Mutating a minibinder against a Hyphomicrobiales response regulator

The target, a response regulator from Hyphomicrobiales: MTMQARTSPSRDANRLVGSRILVVEDEFILAWELERELYAAGCASVRLVTLVEEALRELRFWQPDGVLLDLRMRDGLSSLPVADVLHDLGVPFVIVTGQNPDAVSERHRARPFLHKPCPTATILATLSRIMDEPVSTDDQVSHQS

The starting binder, 63 residues long: NIFSEEEKRQYGIEILEETEERVAPEIKEYKELAKTSPEAAEYYELLKMFMQELKRRKRALEQ

Modelled complex:
């Protein structure tokens, strides 16, 4: 029984193992669910912020390995300034939002975009993938160029 | 960065306190909605559990 060509899937969530994740999400229960799932996946540290100002302040203190980013926060502000900072820092992020994709500025169009509602398993898998190849829009076999 | 461990700890406490302040009014809102909506009642219980968790984390940082 050697059909196990490469249980490579056994490592797919490994980019999350030991990682530091920032969750920028104003829906408290969703954010808390994401936190629990991230810790269950092996993240070493997960921080939750619910305001754009908190996210920007957190990034001054703490260098996450990956970020889950909603585009609109409860203070009415767009989180695109957070996306700009993450881009400038080279920190991979996944956009998870109920907003229309047109709300994403041109410089961030290559980022993964997940429309709510979205299964948390899909969110975590997408984050792990973008952390593995941070300059890629996804990690399918397209890095040959 | 250049921040001390104590400064990082204090910012962690501040974030938790600010989050508690934003969760509290939702708890009050959902307490009322829970009277007529089973979905709201479930969410209300989760918000209370989350508030308990925030308080637990703050106490742990204050030690």
């Amino acid at each position: 029984m050697t059909m196990q060509a490469r249980t490579s899937p056994s490592r797919d969530a490994n980019r999350l193992v030991g990682s530091r994740i920032l969750v920028v999400e104003d829906e408290f229960i969703l954010a808390w669910e994401l936190e629990r799932e991230l810790y269950a996946a092996g993240c070493a540290s997960v921080r939750l912020v619910t305001l754009v100002e908190e996210a920007l302040r957190e990034l001054r203190f703490w260098q996450p390995d990956g970020v889950l980013l909603d585009l609109r926060m409860r203070d009415g502000l767009s989180s695109l300034p957070v996306a700009d900072v993450l881009h400038d820092l080279g920190v991979p992020f996944v956009i998870v939002t109920g907003q229309n994709p047109d709300a994403v500025s041109e410089r961030h169009r290559a980022r993964p975009f997940l429309h709510k509602p979205c299964p948390t398993a899909t969110i975590l898998a997408t984050l792990s993938r973008i952390m593995d190849e941070p300059v890629s829009t996804d990690d399918q076999v397209s890095h040959q160029s | 960065n250049i921040f001390s461990e104590e400064e990082k700890r204090q910012y962690g406490i501040e974030i938790l306190e600010e989050t508690e302040e934003r969760v509290a009014p939702e708890i009050k809102e959902y307490k009322e909605l829970a009277k007529t909506s089973p979905e709201a009642a479930e969410y209300y219980e989760l918000l209370k559990m989350f508030m308990q968790e925030l308080k637990r984390r703050k106490r742990a940082l204050e030690q």

The site on the target has a hydrophobic patch of Phe28, Ile29 and Trp32, with Glu35 and Arg74 nearby, and a highly charged helical stretch that includes Glu54, Arg57 and Glu58 and leads to Phe61. The binder's first helix runs along the charged stretch and reaches Phe28, while its second covers the hydrophobic patch.

All structures and binding effects here are computed, not measured, and may be mistaken. Each variant is compared with its parent, the best design up to that point.

1. By the model's reckoning, the E53I variant is a far weaker binder than the parent. Binder Glu53, in the second helix, rests against target Trp32, and isoleucine does too. The contacts don't explain the loss, but a greasier side chain beside an aromatic ring is no automatic gain. Glutamate stays.

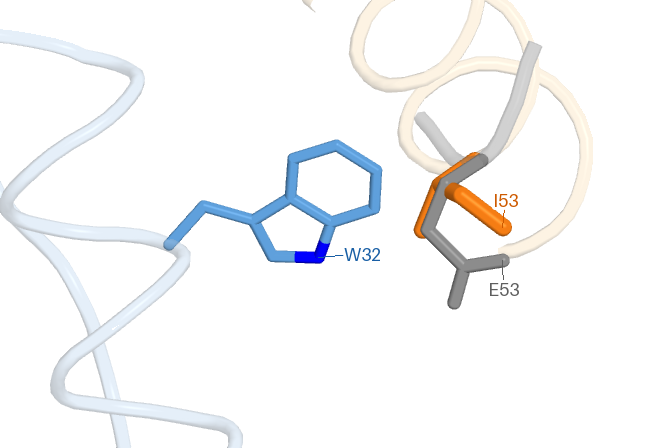
E53I beside target Trp32, with the old side chain in gray, the new one in orange and the target in blue. Dashes in these pictures mark polar contacts in a single prediction; the text goes by what most predictions agree on, which may be fewer bonds.

2. According to the prediction, G12Q makes the binder better at holding the target. Gly12, in the binder's first helix, has no lasting contact with the target, and glutamine only grazes target Arg47. The benefit may come from a steadier helix, since glutamine favors that shape much more than flexible glycine does. This variant becomes the parent.

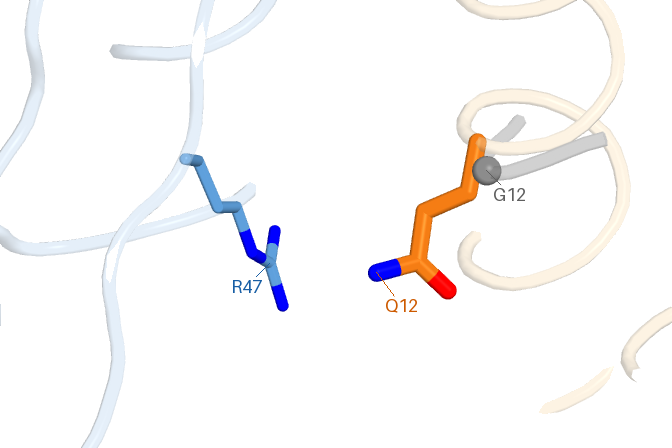
G12Q with target Arg47.

3. The binder bearing R22P is predicted to engage the target less tightly than the parent does. From the first helix, binder Arg22 lies against target Phe28 and Leu51, hydrogen-bonds to Thr50 and forms a salt bridge with Glu54. Proline touches target Phe28 and Arg74 only, and binder Tyr11 loses a hydrogen bond to the backbone of target Glu54. A nonpolar residue that also strains the helix is probably a poor fit, and the mutation is dropped.

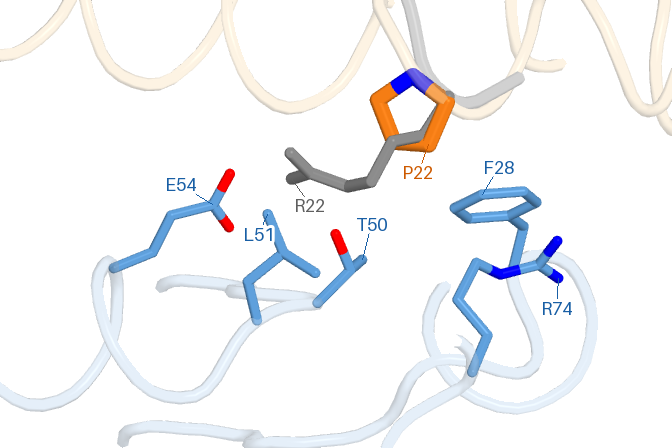
R22P among target Phe28, Thr50, Leu51, Glu54 and Arg74.

4. After T19R/L46I, the binder is expected to show a large loss in affinity. In the parent, Thr19 in the first helix brushes target Phe28, and Leu46 in the second sits against target Ile29. The variant cannot be placed reliably on the target. A bulky charge near the hydrophobic patch could be responsible, as could the altered branching at position 46, and neither mutation is kept.

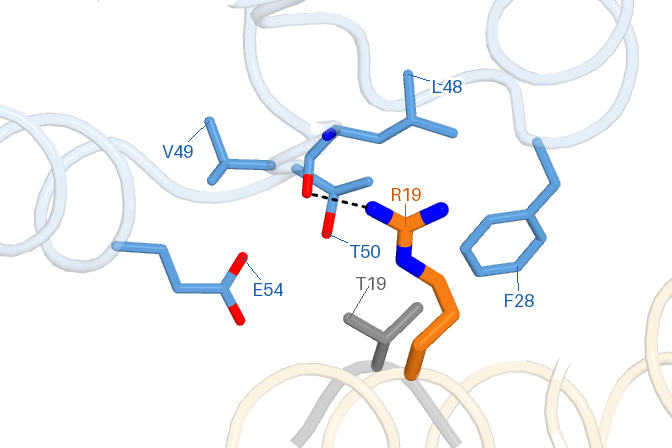
T19R with target Phe28, Leu48, Val49, Thr50 and Glu54.

5. The modelled interaction between the target and the V23R variant suffers badly. Binder Val23, in the first helix, nestles against target Phe28, and with arginine there no dependable binding arrangement emerges. The spot seems to suit a compact hydrophobic side chain better than a long, charged one, and valine remains.

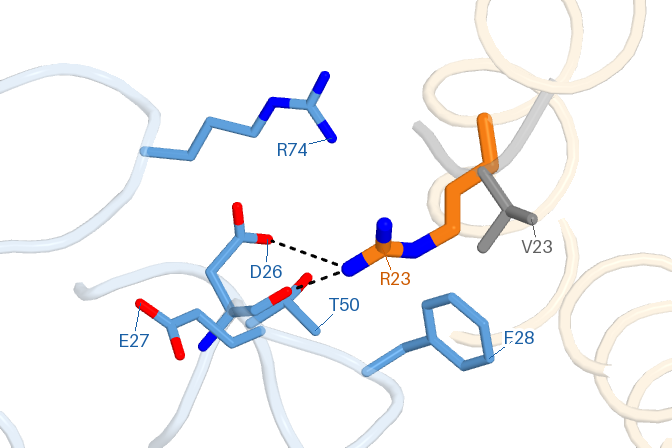
V23R with target Asp26, Glu27, Phe28, Thr50 and Arg74.

6. For mutant R22V, predicted target binding is diminished. Like proline, valine meets target Phe28 and Arg74 but gives up Thr50, Leu51 and Glu54, and binder Tyr11 comes away from target Glu58. A short nonpolar side chain may be ill suited to these partly polar surroundings. The parent is unchanged.

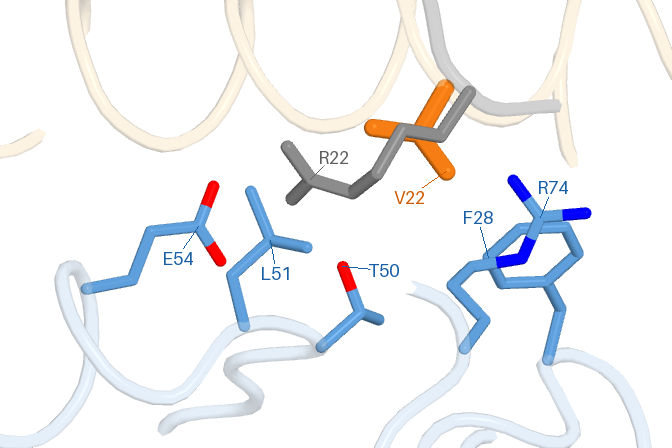
R22V among target Phe28, Thr50, Leu51, Glu54 and Arg74.

7. The model rates the Y11E variant a stronger binder than the parent. Tyr11, in the binder's first helix, leans on target Arg57, Glu58 and Phe61 and hydrogen-bonds to the backbone of Glu54 and Glu58. Glutamate keeps the Phe61 contact and forms a salt bridge with target Arg57. Meanwhile binder Gln12 settles against target Arg47, and binder Ile15 leaves target Glu54. The new charge pair plausibly outweighs what the ring provides, and Y11E is carried forward.

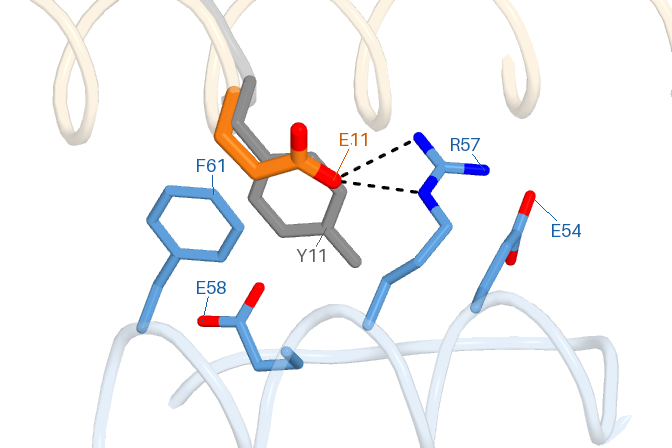
Y11E with target Glu54, Arg57, Glu58 and Phe61.

8. According to the prediction, Q12M/E14R makes the binder worse at holding the target. Methionine lies against target Arg47 just as glutamine does. Further along the first helix, binder Glu14 has a salt bridge with target Arg57, which the mutation replaces with two neighboring positive charges. Repulsion is the likelier cause, though neither mutation is tested alone. Both are discarded.

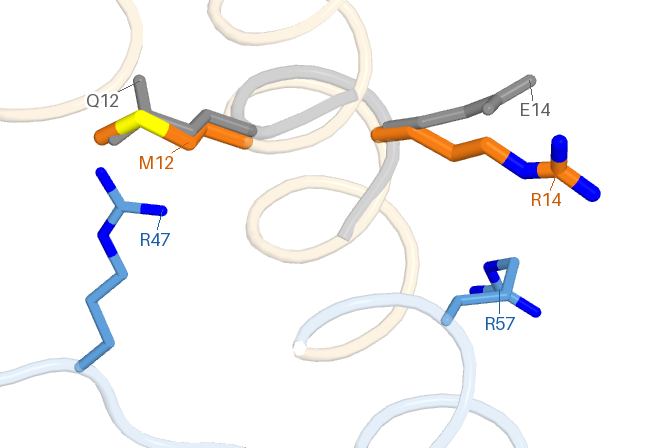
Q12M/E14R with target Arg47 and Arg57.

9. The binder bearing K8R is computed to engage the target less tightly than the parent. Lysine and arginine at this early position in the first helix both just skim target Phe61, so the contacts offer no explanation. Lysine stays.

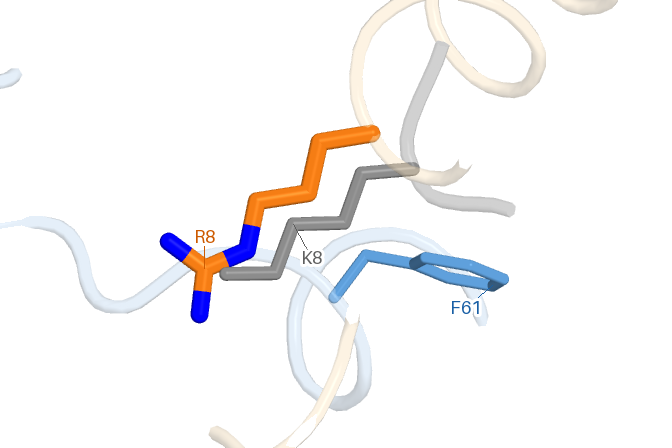
K8R near target Phe61.

10. After R57H, the binder's predicted affinity falls steeply. The binder's own Arg57, in the second helix, forms a salt bridge with target Glu35, whereas the histidine variant finds no convincing position on the target. Histidine is shorter and mostly uncharged at neutral pH, so it probably cannot sustain that pairing. The parent stands.

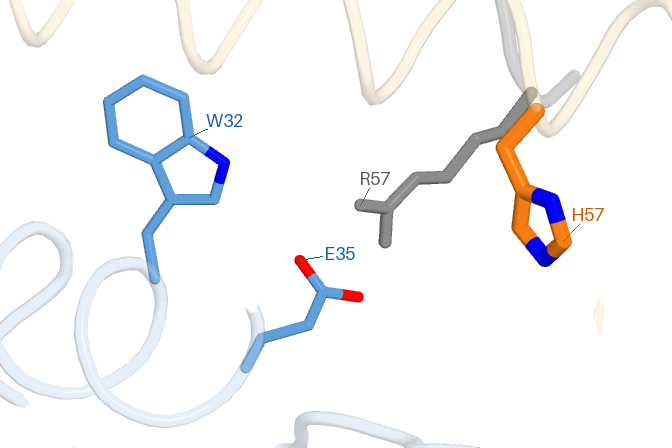
R57H with target Trp32 and Glu35.

11. The computed interaction between the target and the R22K/L47A variant suffers severely. In the parent, Arg22 contacts target Phe28 and Leu51, and Leu47 in the second helix covers target Phe28 and Ile29. How the variant would sit is uncertain. Alanine would leave much less side chain over the hydrophobic patch, but the lysine may share the blame. Neither mutation is retained.

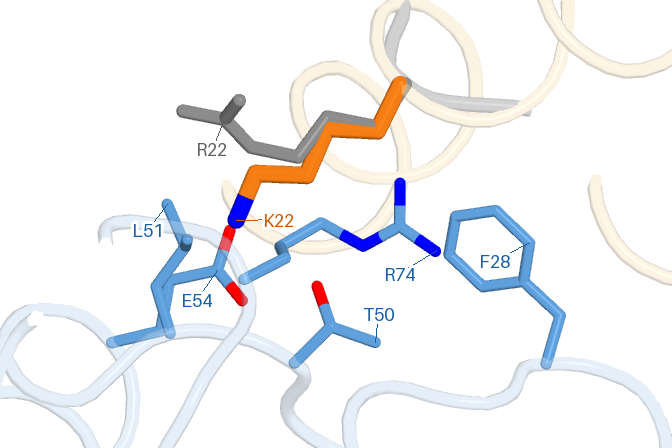
R22K, with the variant laid onto the earlier design's pose, near target Phe28, Thr50, Leu51, Glu54 and Arg74.

12. For mutant E11H/E20M, predicted target binding is enhanced. Histidine at binder position 11 gives up the salt bridge but fits against target Arg57, Glu58 and Phe61 and hydrogen-bonds to Glu58, while binder Ile15 regains target Glu54. Position 20, also in the first helix, has no persistent target contact before or after. Histidine's polar ring is an appealing explanation, although methionine could help within the binder itself. Both mutations pass into the new parent.

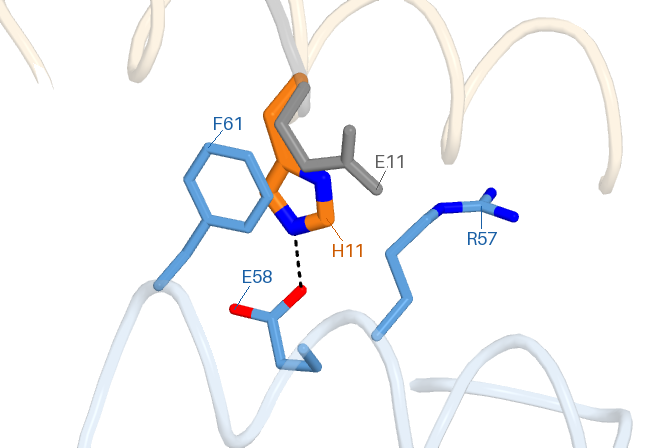
E11H with target Arg57, Glu58 and Phe61.

13. By the model's reckoning, the Q12P variant is a much weaker binder than the parent. Only a glancing contact with target Arg47 disappears, which seems too little to account for the drop. More likely, proline disrupts the first helix right beside binder His11. Glutamine is kept.

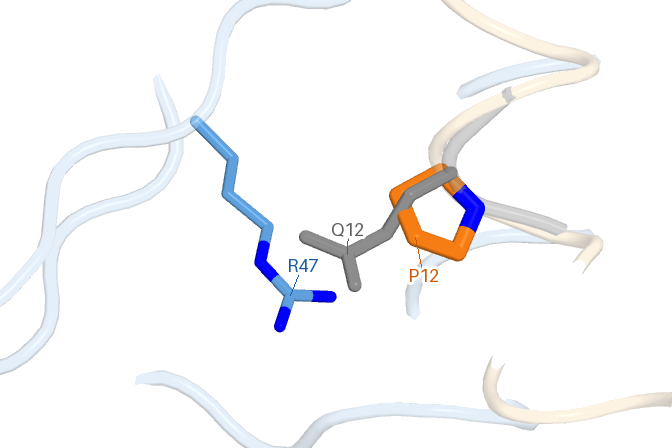
Q12P near target Arg47.

14. The prediction is that H11L makes the binder worse at holding the target. Leucine still meets target Arg57 and Phe61 but loses both the packing and the hydrogen bond with Glu58. A new salt bridge from binder Glu14 to target Arg57 and a contact from binder Ile15 to target Val49 do not compensate. This suggests that a polar interaction at position 11 matters, and histidine stays.

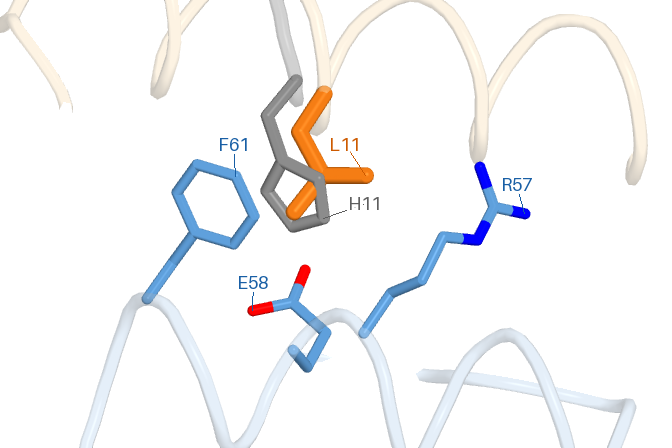
H11L with target Arg57, Glu58 and Phe61.

15. The binder bearing Y43R is expected to engage the target about as tightly as the parent does. In the second helix, arginine keeps tyrosine's contact with target Ile29 and adds a salt bridge to target Glu27. However, binder Glu26 now sits near that same negative charge, and binder Glu53 loses touch with target Trp32. These effects may cancel, and the mutation is not adopted.

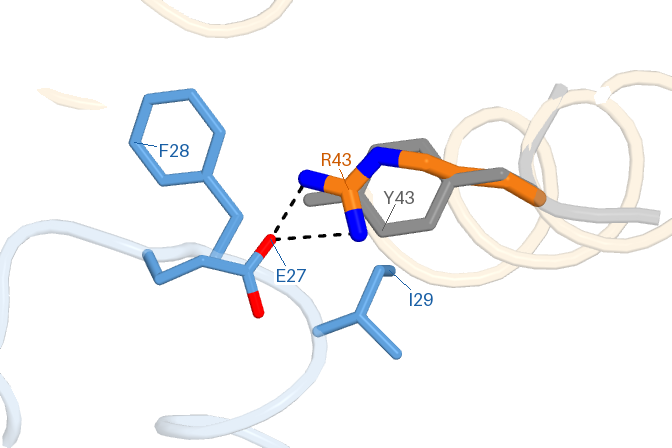
Y43R with target Glu27, Phe28 and Ile29.

16. After R22N, the binder shows roughly the same predicted affinity as the parent. Asparagine keeps only the contact with target Phe28, while binder Glu18 comes to rest against target Glu54. Arginine's salt bridge and hydrogen bond therefore look dispensable, and what proline and valine lack may be polarity more generally. The parent keeps Arg22.

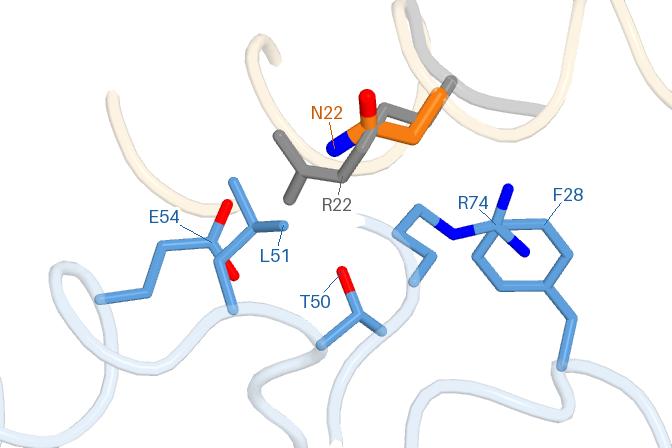
R22N among target Phe28, Thr50, Leu51, Glu54 and Arg74.

17. The modelled interaction between the target and the N1S/R57K variant is essentially unaffected. At the binder's N-terminus, asparagine lightly touches target Phe61, and serine is similarly loose against Arg60 and Phe61. Lysine preserves the salt bridge to target Glu35, which fits the idea that binder position 57 needs a positive charge with some reach. Neither mutation is taken up.

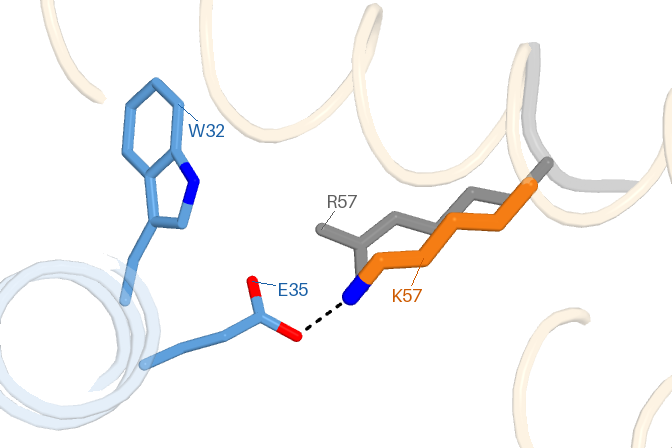
R57K with target Trp32 and Glu35.

18. For mutant M49E, computed target binding is more or less preserved. Binder Met49, in the second helix, lies against target Trp32, and so does glutamate, perhaps using its nonpolar stem while its charge stays in water. Methionine remains.

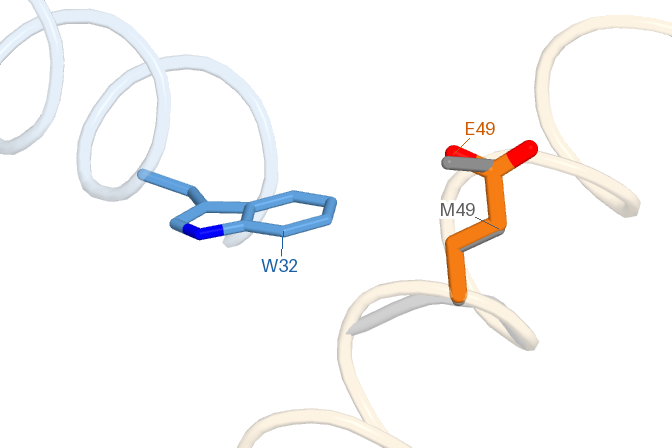
M49E beside target Trp32.

19. The model rates the Q12R variant about as good a binder as the parent. Arginine makes fuller contact with target Arg47 than glutamine does, but brings like charges together. The two effects may offset each other, and both residues are comfortable in a helix. The parent is retained.

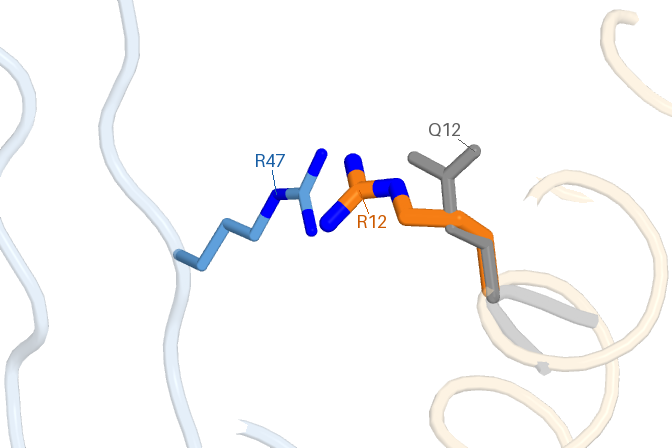
Q12R beside target Arg47.

The best design overall is variant 12, which carries Y11H/G12Q/E20M relative to the start. It is predicted to bind far better than the starting design, and its interface is modelled with confidence.

Its sequence: NIFSEEEKRQHQIEILEETMERVAPEIKEYKELAKTSPEAAEYYELLKMFMQELKRRKRALEQ

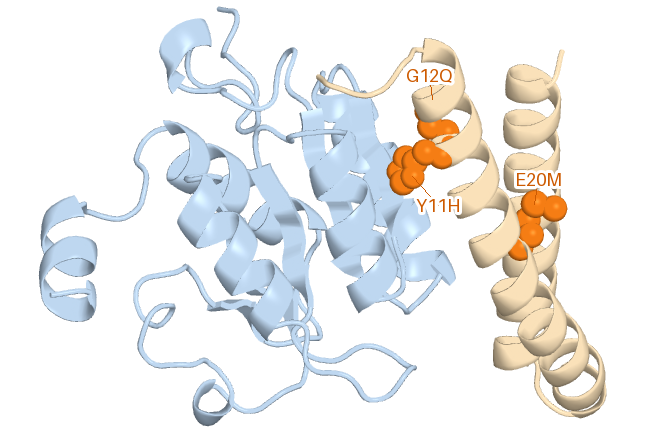
The whole final complex, with the target in pale blue, the binder in pale orange and the side chains of Y11H/G12Q/E20M as orange spheres.

For this target, the predictions favor a well-covered hydrophobic patch. Binder Val23, Leu46, Leu47 and Phe50 supply nonpolar side chains over target Phe28, Ile29 and Trp32. Around them, the favored residues are a long, positive side chain at binder position 57 to pair with target Glu35, a polar one such as arginine or asparagine at 22, and glutamate over isoleucine at 53. Binder positions 43 and 49 are more forgiving, and each accepts a charged residue that maintains its packing.

Along the target's charged helix, the predictions favor a residue at binder position 11 that touches target Phe61 while making a polar link to the side chain of target Arg57 or Glu58, with a good helix former next door at 12. They argue against proline in the binder's first helix, arginine at 8 or 23, and histidine at 57. Shrinking binder Leu47, or placing arginine at 14 or 19, also looks risky, though that evidence comes only from paired mutations.